# Side-chain swaps in a minibinder for SsrA-binding protein

The starting design is a 63-residue minibinder that lies along a strand of its target, bacterial SsrA-binding protein.

Target sequence: MRSSPSTPARPQAHPRHQGCHPVRKILLRNRTVHHNYDIIKSYEAGLVLKGWEVKSLRQGQGAVKDSFAKENQGTLMIENLYIPPYKNAPKSGEGQSRRPRNILLHAKEINKLKNAASNPGTTIAVIQIYLTPKGKIKAEIGIASGKTKHDKREALKKKDWQRQKQRLLKKDVRF

Starting design: EPEYAEASPEAEARMYRFIQRQRRKGKSNEEIAAMLNRRFKGYVVYVDKYGAIVIMPKELAAQ

Predicted complex (target, then binder):
Amino acid sequence: MRSSPSTPARPQAHPRHQGCHPVRKILLRNRTVHHNYDIIKSYEAGLVLKGWEVKSLRQGQGAVKDSFAKENQGTLMIENLYIPPYKNAPKSGEGQSRRPRNILLHAKEINKLKNAASNPGTTIAVIQIYLTPKGKIKAEIGIASGKTKHDKREALKKKDWQRQKQRLLKKDVRF
Amino acid sequence: EPEYAEASPEAEARMYRFIQRQRRKGKSNEEIAAMLNRRFKGYVVYVDKYGAIVIMPKELAAQ
């Protein structure tokens, strides 16, 4: 009887998340998306970046919090992603800090995102931008479902009350 | 015993080699993340709900 190596113990399974690299260094994180949305499913996507943008991101520069993803005719883009030029960056990067950038996903995945986003209260979110061990910059793009309006209204009411209270206290201290 | 106090490309390269070695030894990703947190103080390392090792510079994690 030949010995078979066919059944090594399976590694522990975690829920499948659709292809995000299993070792990632976070470059930019969108914390507000988790405040406003539940992430139903996400995908690892490539980005079309210029060389100076890669260097700026690797230096820890940029912001994703104000960005959003937009689909048009099968093309998906990140809008309003902020990547500033690094010190001594090429002049060609001037005025390009918030340019639209193409998201690279398979057409099947773009269609899933588009179809999910057609539901009321659901959008395509940019969750994080990260570096793989091979040095590739990727984005996590997700189907984001809005939290209930009641939960948002309660949080806004508490924040507005705290602001109003602080303003009233400051007026009393005014000389 | 922390080997690296700050985030740097050199620390990241050592982190990736460390992950590879520990995976060859059969360590779980959770065990590896715990070891990385002890040795690389410039980072926060965790395992997400999908089992991936996530490496975050400490400054970003504090936001």

The binder's second strand pairs with the target, with Ile53 and Ile55 making backbone hydrogen bonds to target Pro22, Arg24 and Ile26. Its first helix rests against target Val23, Lys25 and Pro133, while its tail reaches target Arg29 and Arg31. All structures and binding effects described here are computed, not measured. Each step makes swaps in the running best and is judged against it.

## Step 1: Y16F

Y16F, in the first helix, is predicted to tighten binding. Binder Tyr16 touches target Val23 and Pro133, and phenylalanine keeps both while adding Thr132. Binder Glu12 also gains a salt bridge to target Arg58 and contact with Leu131. Removing the hydroxyl probably lets the ring settle into this largely nonpolar patch. This variant becomes the running best.

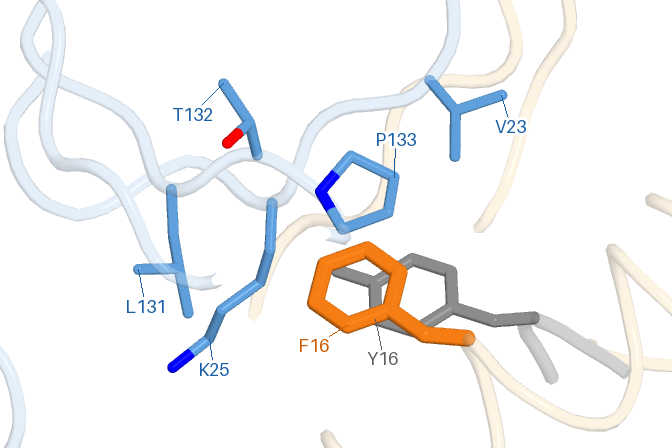
Y16F, with the old side chain in gray, the new one in orange, and target Val23, Thr132, Pro133 and neighbors in blue. These views use one predicted model apiece and draw its polar contacts as dashes; only those that persist from model to model count as bonds in the text.

## Step 2: Y50L

Y50L is expected to reduce affinity. From a binder loop, Tyr50 lies against target Pro15, His17 and Gln18. Leucine trades that packing for a backbone hydrogen bond to target Arg16, suggesting that a broad ring suits this target loop better. Tyr50 stays.

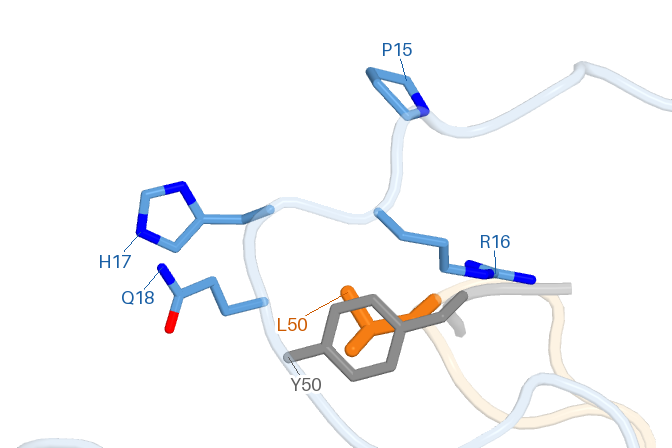
Y50L beside target Pro15, Arg16, His17 and Gln18.

## Step 3: D48N and A52P

With D48N and A52P, the design is predicted to bind much more weakly. Binder Asp48, on the first strand, forms a salt bridge with target Arg24, and Ala52, on the second, touches target Pro22. The variant has no reliable placement. Asparagine removes the charge and proline may distort the strand, but their effects cannot be separated. Neither is kept.

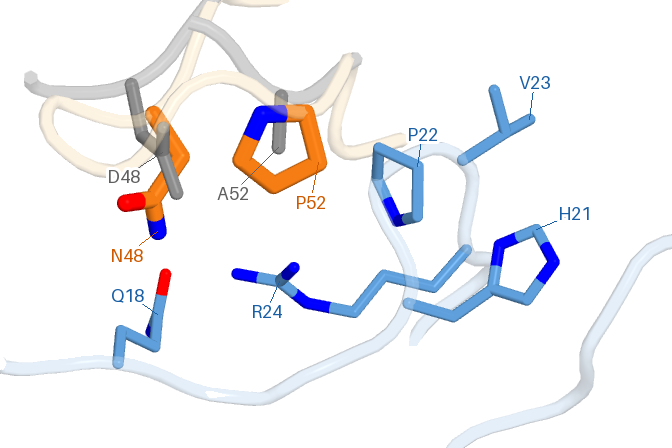
D48N and A52P overlaid on the earlier pose, near target Pro22 and Arg24.

## Step 4: Y50E and A52N

Y50E and A52N together are expected to reduce affinity sharply. No dependable complex emerges. Polar side chains replace the binder's ring against target Pro15, His17 and Gln18 and its methyl against Pro22, so either could spoil the packing. Both are dropped.

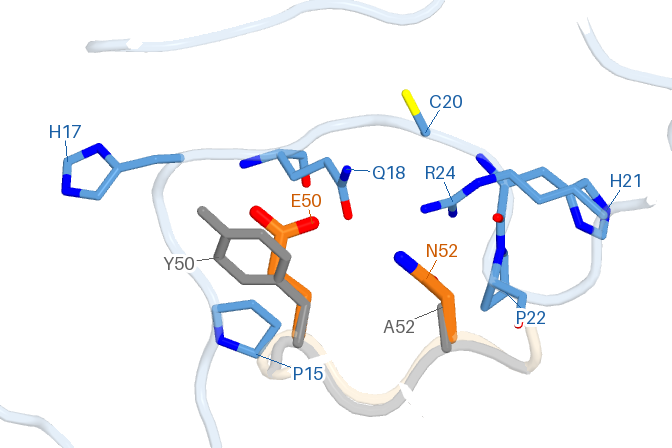
Y50E and A52N on the earlier pose, with target Pro15, His17, Gln18 and Pro22.

## Step 5: Q63W

Predicted binding is far weaker with Q63W. Gln63, the binder's last residue, makes a backbone hydrogen bond to target Arg31. With tryptophan, the binder's position becomes uncertain. The bulky ring may be hard to accommodate, though that lone contact does not explain so large an effect. Gln63 remains.

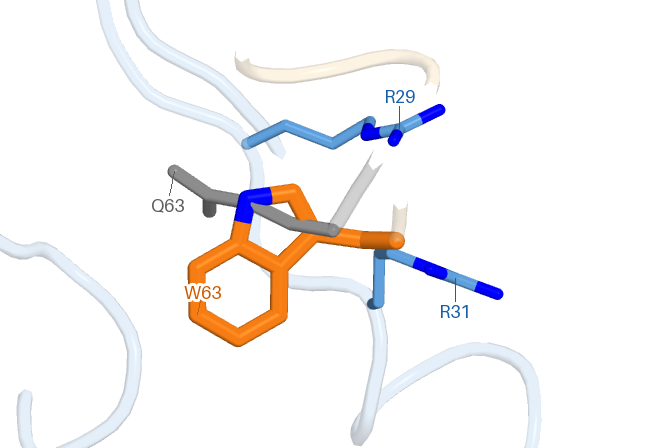
Q63W superimposed on the earlier pose, near target Arg29 and Arg31.

## Step 6: I19S and M56A

Combining I19S with M56A is predicted to weaken binding greatly. Binder Ile19, in the first helix, covers target Val23, while Met56, on the second strand, lies against target Ile26 and Arg29. Both swaps strip away nonpolar surface, which may be why no convincing arrangement is found. The pair is discarded.

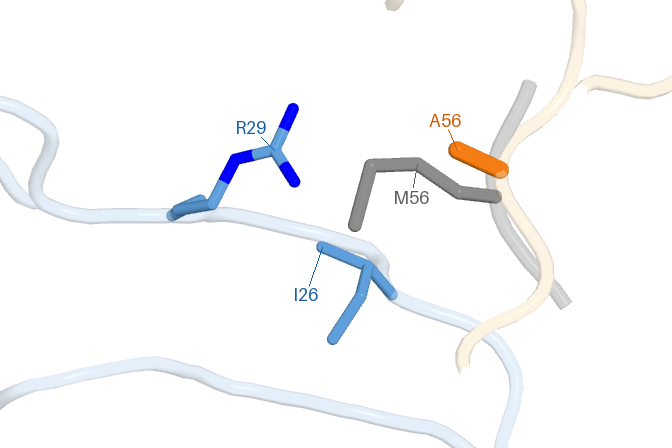
M56A beside target Ile26 and Arg29.

## Step 7: I55K and Q63T

A large drop in affinity is expected from I55K with Q63T. Binder Ile55 pairs with the target strand and leans on its Lys25, so a lysine here could bring like charges together. Threonine may separately disturb the tail's bond to target Arg31. With no trustworthy pose, the cause stays open, and neither swap is retained.

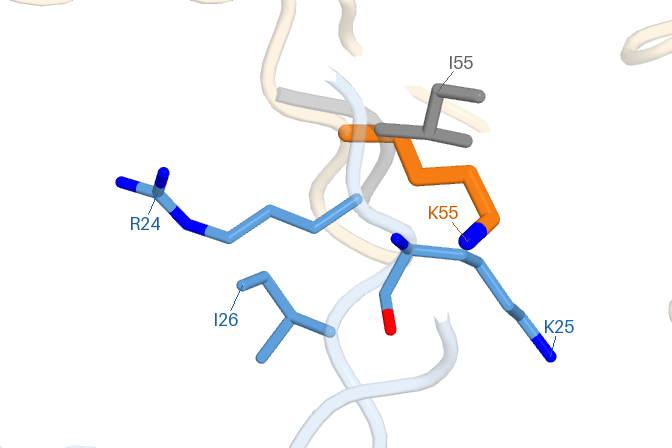
I55K laid onto the earlier pose, with target Arg24, Lys25 and Ile26.

## Step 8: Q63D

The Q63D variant is predicted to bind more weakly. An acid might seem a natural partner for target Arg31, yet the shorter aspartate only grazes it, and the hydrogen bond seen with glutamine disappears. Opposite charges apparently need suitable geometry too. The binder keeps Gln63.

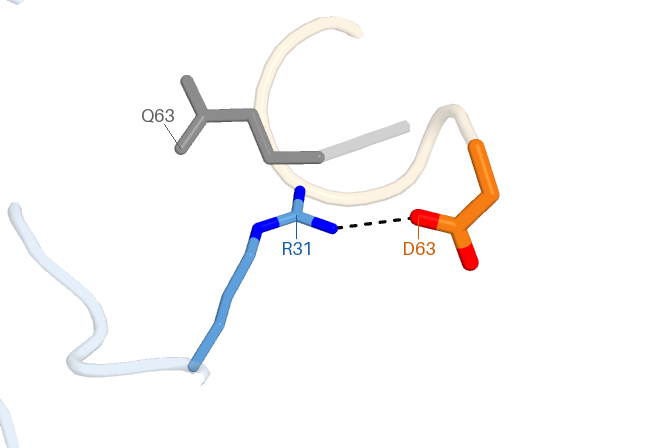
Q63D near target Arg31, with the old binder overlaid on the new pose.

## Step 9: M56W

M56W is expected to lower affinity substantially. The flexible binder methionine fits against target Ile26 and Arg29, whereas the tryptophan variant finds no well-defined placement. A large, rigid ring probably fits this spot poorly. Met56 stays.

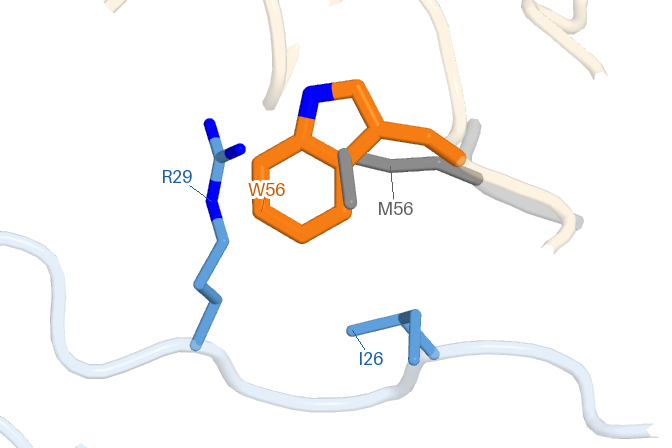
M56W on the earlier pose, beside target Ile26 and Arg29.

## Step 10: F16L

F16L is predicted to make binding much weaker. Binder Phe16 spans target Val23, Thr132 and Pro133, but leucine reaches only Pro133. Binder Glu12 also loses target Arg58 and Leu131, and Tyr50 loses target Gln18. Nonpolar character alone seems insufficient without the ring's reach. Phe16 is retained.

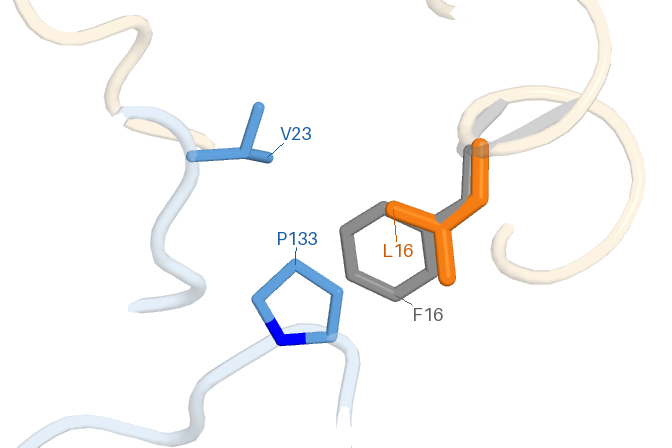
F16L near target Val23 and Pro133, with the old binder laid onto the new pose.

## Step 11: P57S

P57S is expected to enhance affinity. Binder Pro57, on the second strand, touches target Lys25, while serine makes no lasting target contact. The contacts do not explain the gain, though releasing proline's backbone constraint might help the strand settle. Ser57 joins Phe16 in the running best.

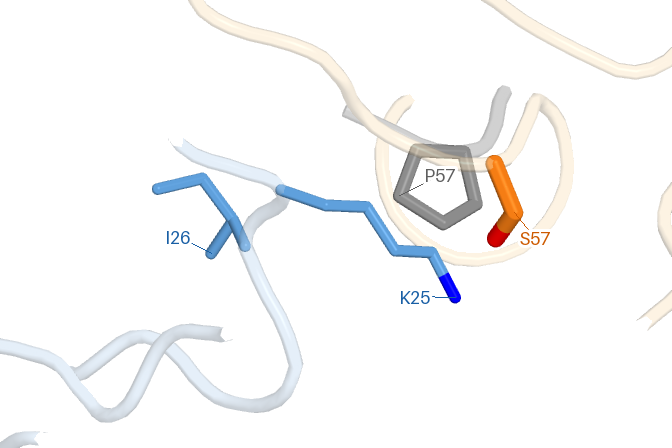
P57S near target Lys25 and Ile26.

## Step 12: E12D and I55M

With E12D and I55M, the design is predicted to bind more tightly. The shorter binder Asp12 keeps the salt bridge to target Lys25 and contact with Leu131, but gives up the bridge to Arg58. Met55 preserves isoleucine's strand pairing and packing against target Lys25. Elsewhere, binder Pro9 now meets target Arg58, and Phe16 reaches target Arg24. The helix may sit more snugly, but neither swap can be credited alone. Both enter the running best.

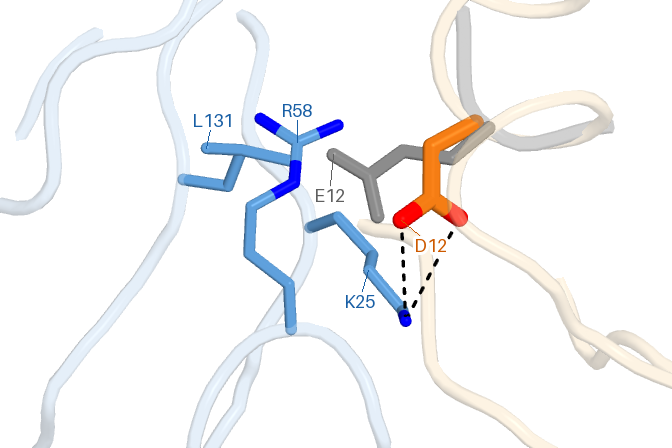
E12D with target Lys25, Arg58 and Leu131, the old binder overlaid on the new pose.

## Step 13: R23M and M56F

R23M with M56F is expected to reduce affinity markedly. Binder position 23, in the first helix, only brushes target Val23 with either side chain. Phe56 keeps methionine's contact with target Ile26 but loses Arg29. Binder Leu60 and Ala61 also lose their hydrogen bonds to Arg29, and Phe16 loses target Arg24.

New contacts, from binder Asp12 to target Arg58 and binder Tyr43 to target Lys25, do not compensate. Given step 9, the ring at 56 is the likelier cause, although this pair cannot prove it. Both swaps are dropped.

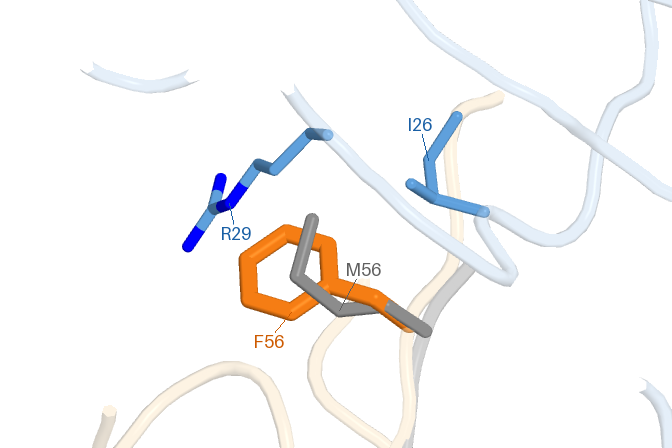
M56F beside target Ile26 and Arg29, with the old binder on the new pose.

## Step 14: I53L

I53L leaves predicted affinity essentially unchanged. The binder's backbone bonds to target Pro22 and Arg24 persist, as fits a pairing that does not directly use the side chain. Leucine adds contact with target Val23, and binder Met55 with target Arg24, without evident benefit. Ile53 stays.

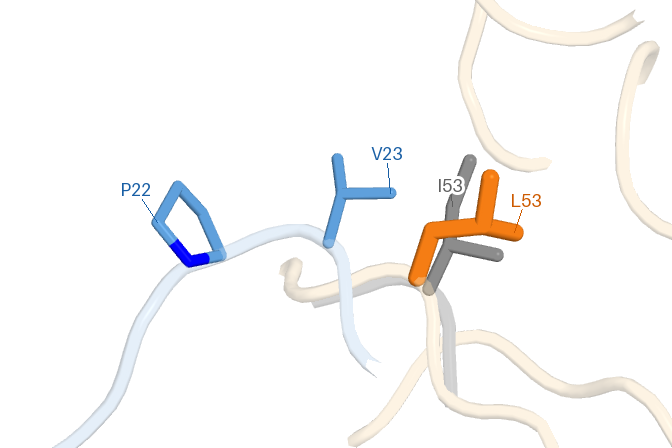
I53L beside target Pro22 and Val23.

## Step 15: Y50Q and G51T

The variant carrying Y50Q and G51T is predicted to bind far more weakly. Binder Tyr50 rests on target His17 and Gln18, while Gly51 has no persistent target contact. The variant cannot be placed reliably. Losing the ring may matter, as may restricting the turn into the second strand by replacing glycine. Neither swap is kept.

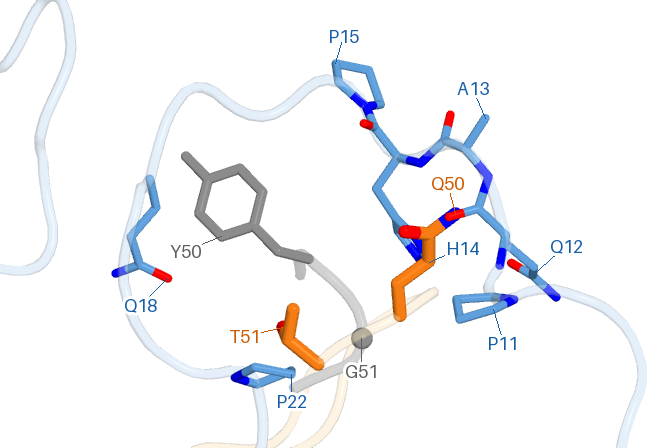
Y50Q and G51T on the earlier pose, near target Pro15, Gln18 and Pro22.

## Step 16: R23K

Little change in affinity is expected from R23K. Binder lysine keeps arginine's charge and likewise hardly touches target Val23, consistent with a peripheral position. Binder Tyr43 gains contact with target Lys25, to no clear advantage. Arg23 remains.

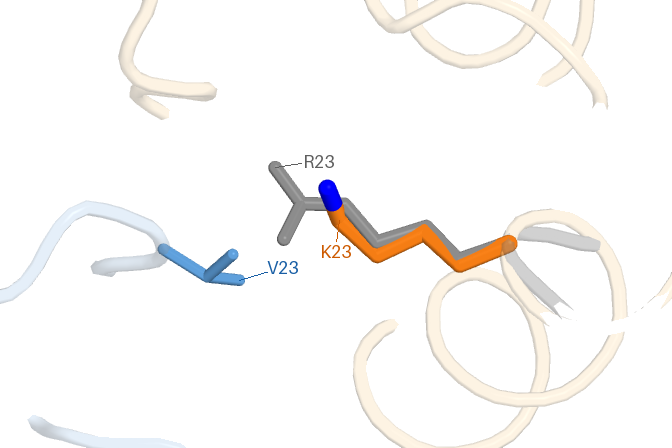
R23K near target Val23.

## The final design

The best design overall comes from step 12 and carries E12D, Y16F, I55M and P57S. It is predicted to bind much more tightly than the start, with a confidently modelled interface.

Final design: EPEYAEASPEADARMFRFIQRQRRKGKSNEEIAAMLNRRFKGYVVYVDKYGAIVMMSKELAAQ

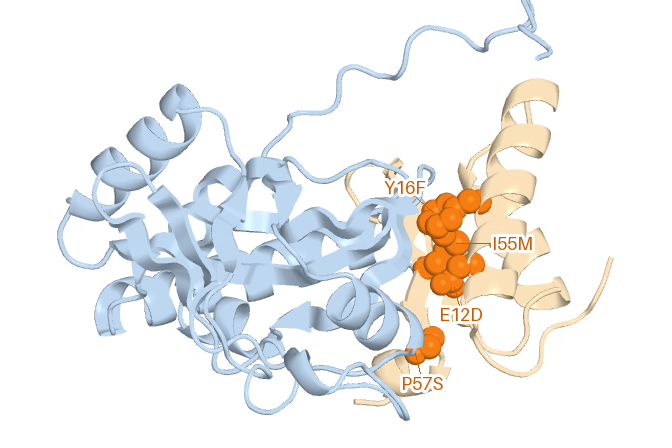
The final complex, with the target pale blue, the binder pale orange and the changed side chains as orange spheres.

## What this target wants from a binder

The predictions favor a binder strand whose positions 53 and 55 pair with the target backbone at Pro22, Arg24 and Ile26. Isoleucine or leucine serves at 53, and methionine at 55 accompanies aspartate at 12 in the best design. Flexible Met56 suits target Ile26 and Arg29, and serine is preferred to proline at 57.

Around that strand, they favor binder Phe16 on the patch formed by target Val23, Leu131, Thr132 and Pro133, Tyr50 against target His17 and Gln18, and Gln63 by target Arg31. The best design also keeps acids at 12 and 48 facing target Lys25 and Arg24, and nonpolar Ile19 and Ala52 against target Val23 and Pro22, though none of these is tested alone.

The predictions argue against leucine at binder positions 16 or 50, tryptophan at 56 or 63, and aspartate at 63. Paired swaps add more tentative warnings against phenylalanine or alanine at 56, lysine at 55, serine at 19, and remodelling the turn from 48 to 52.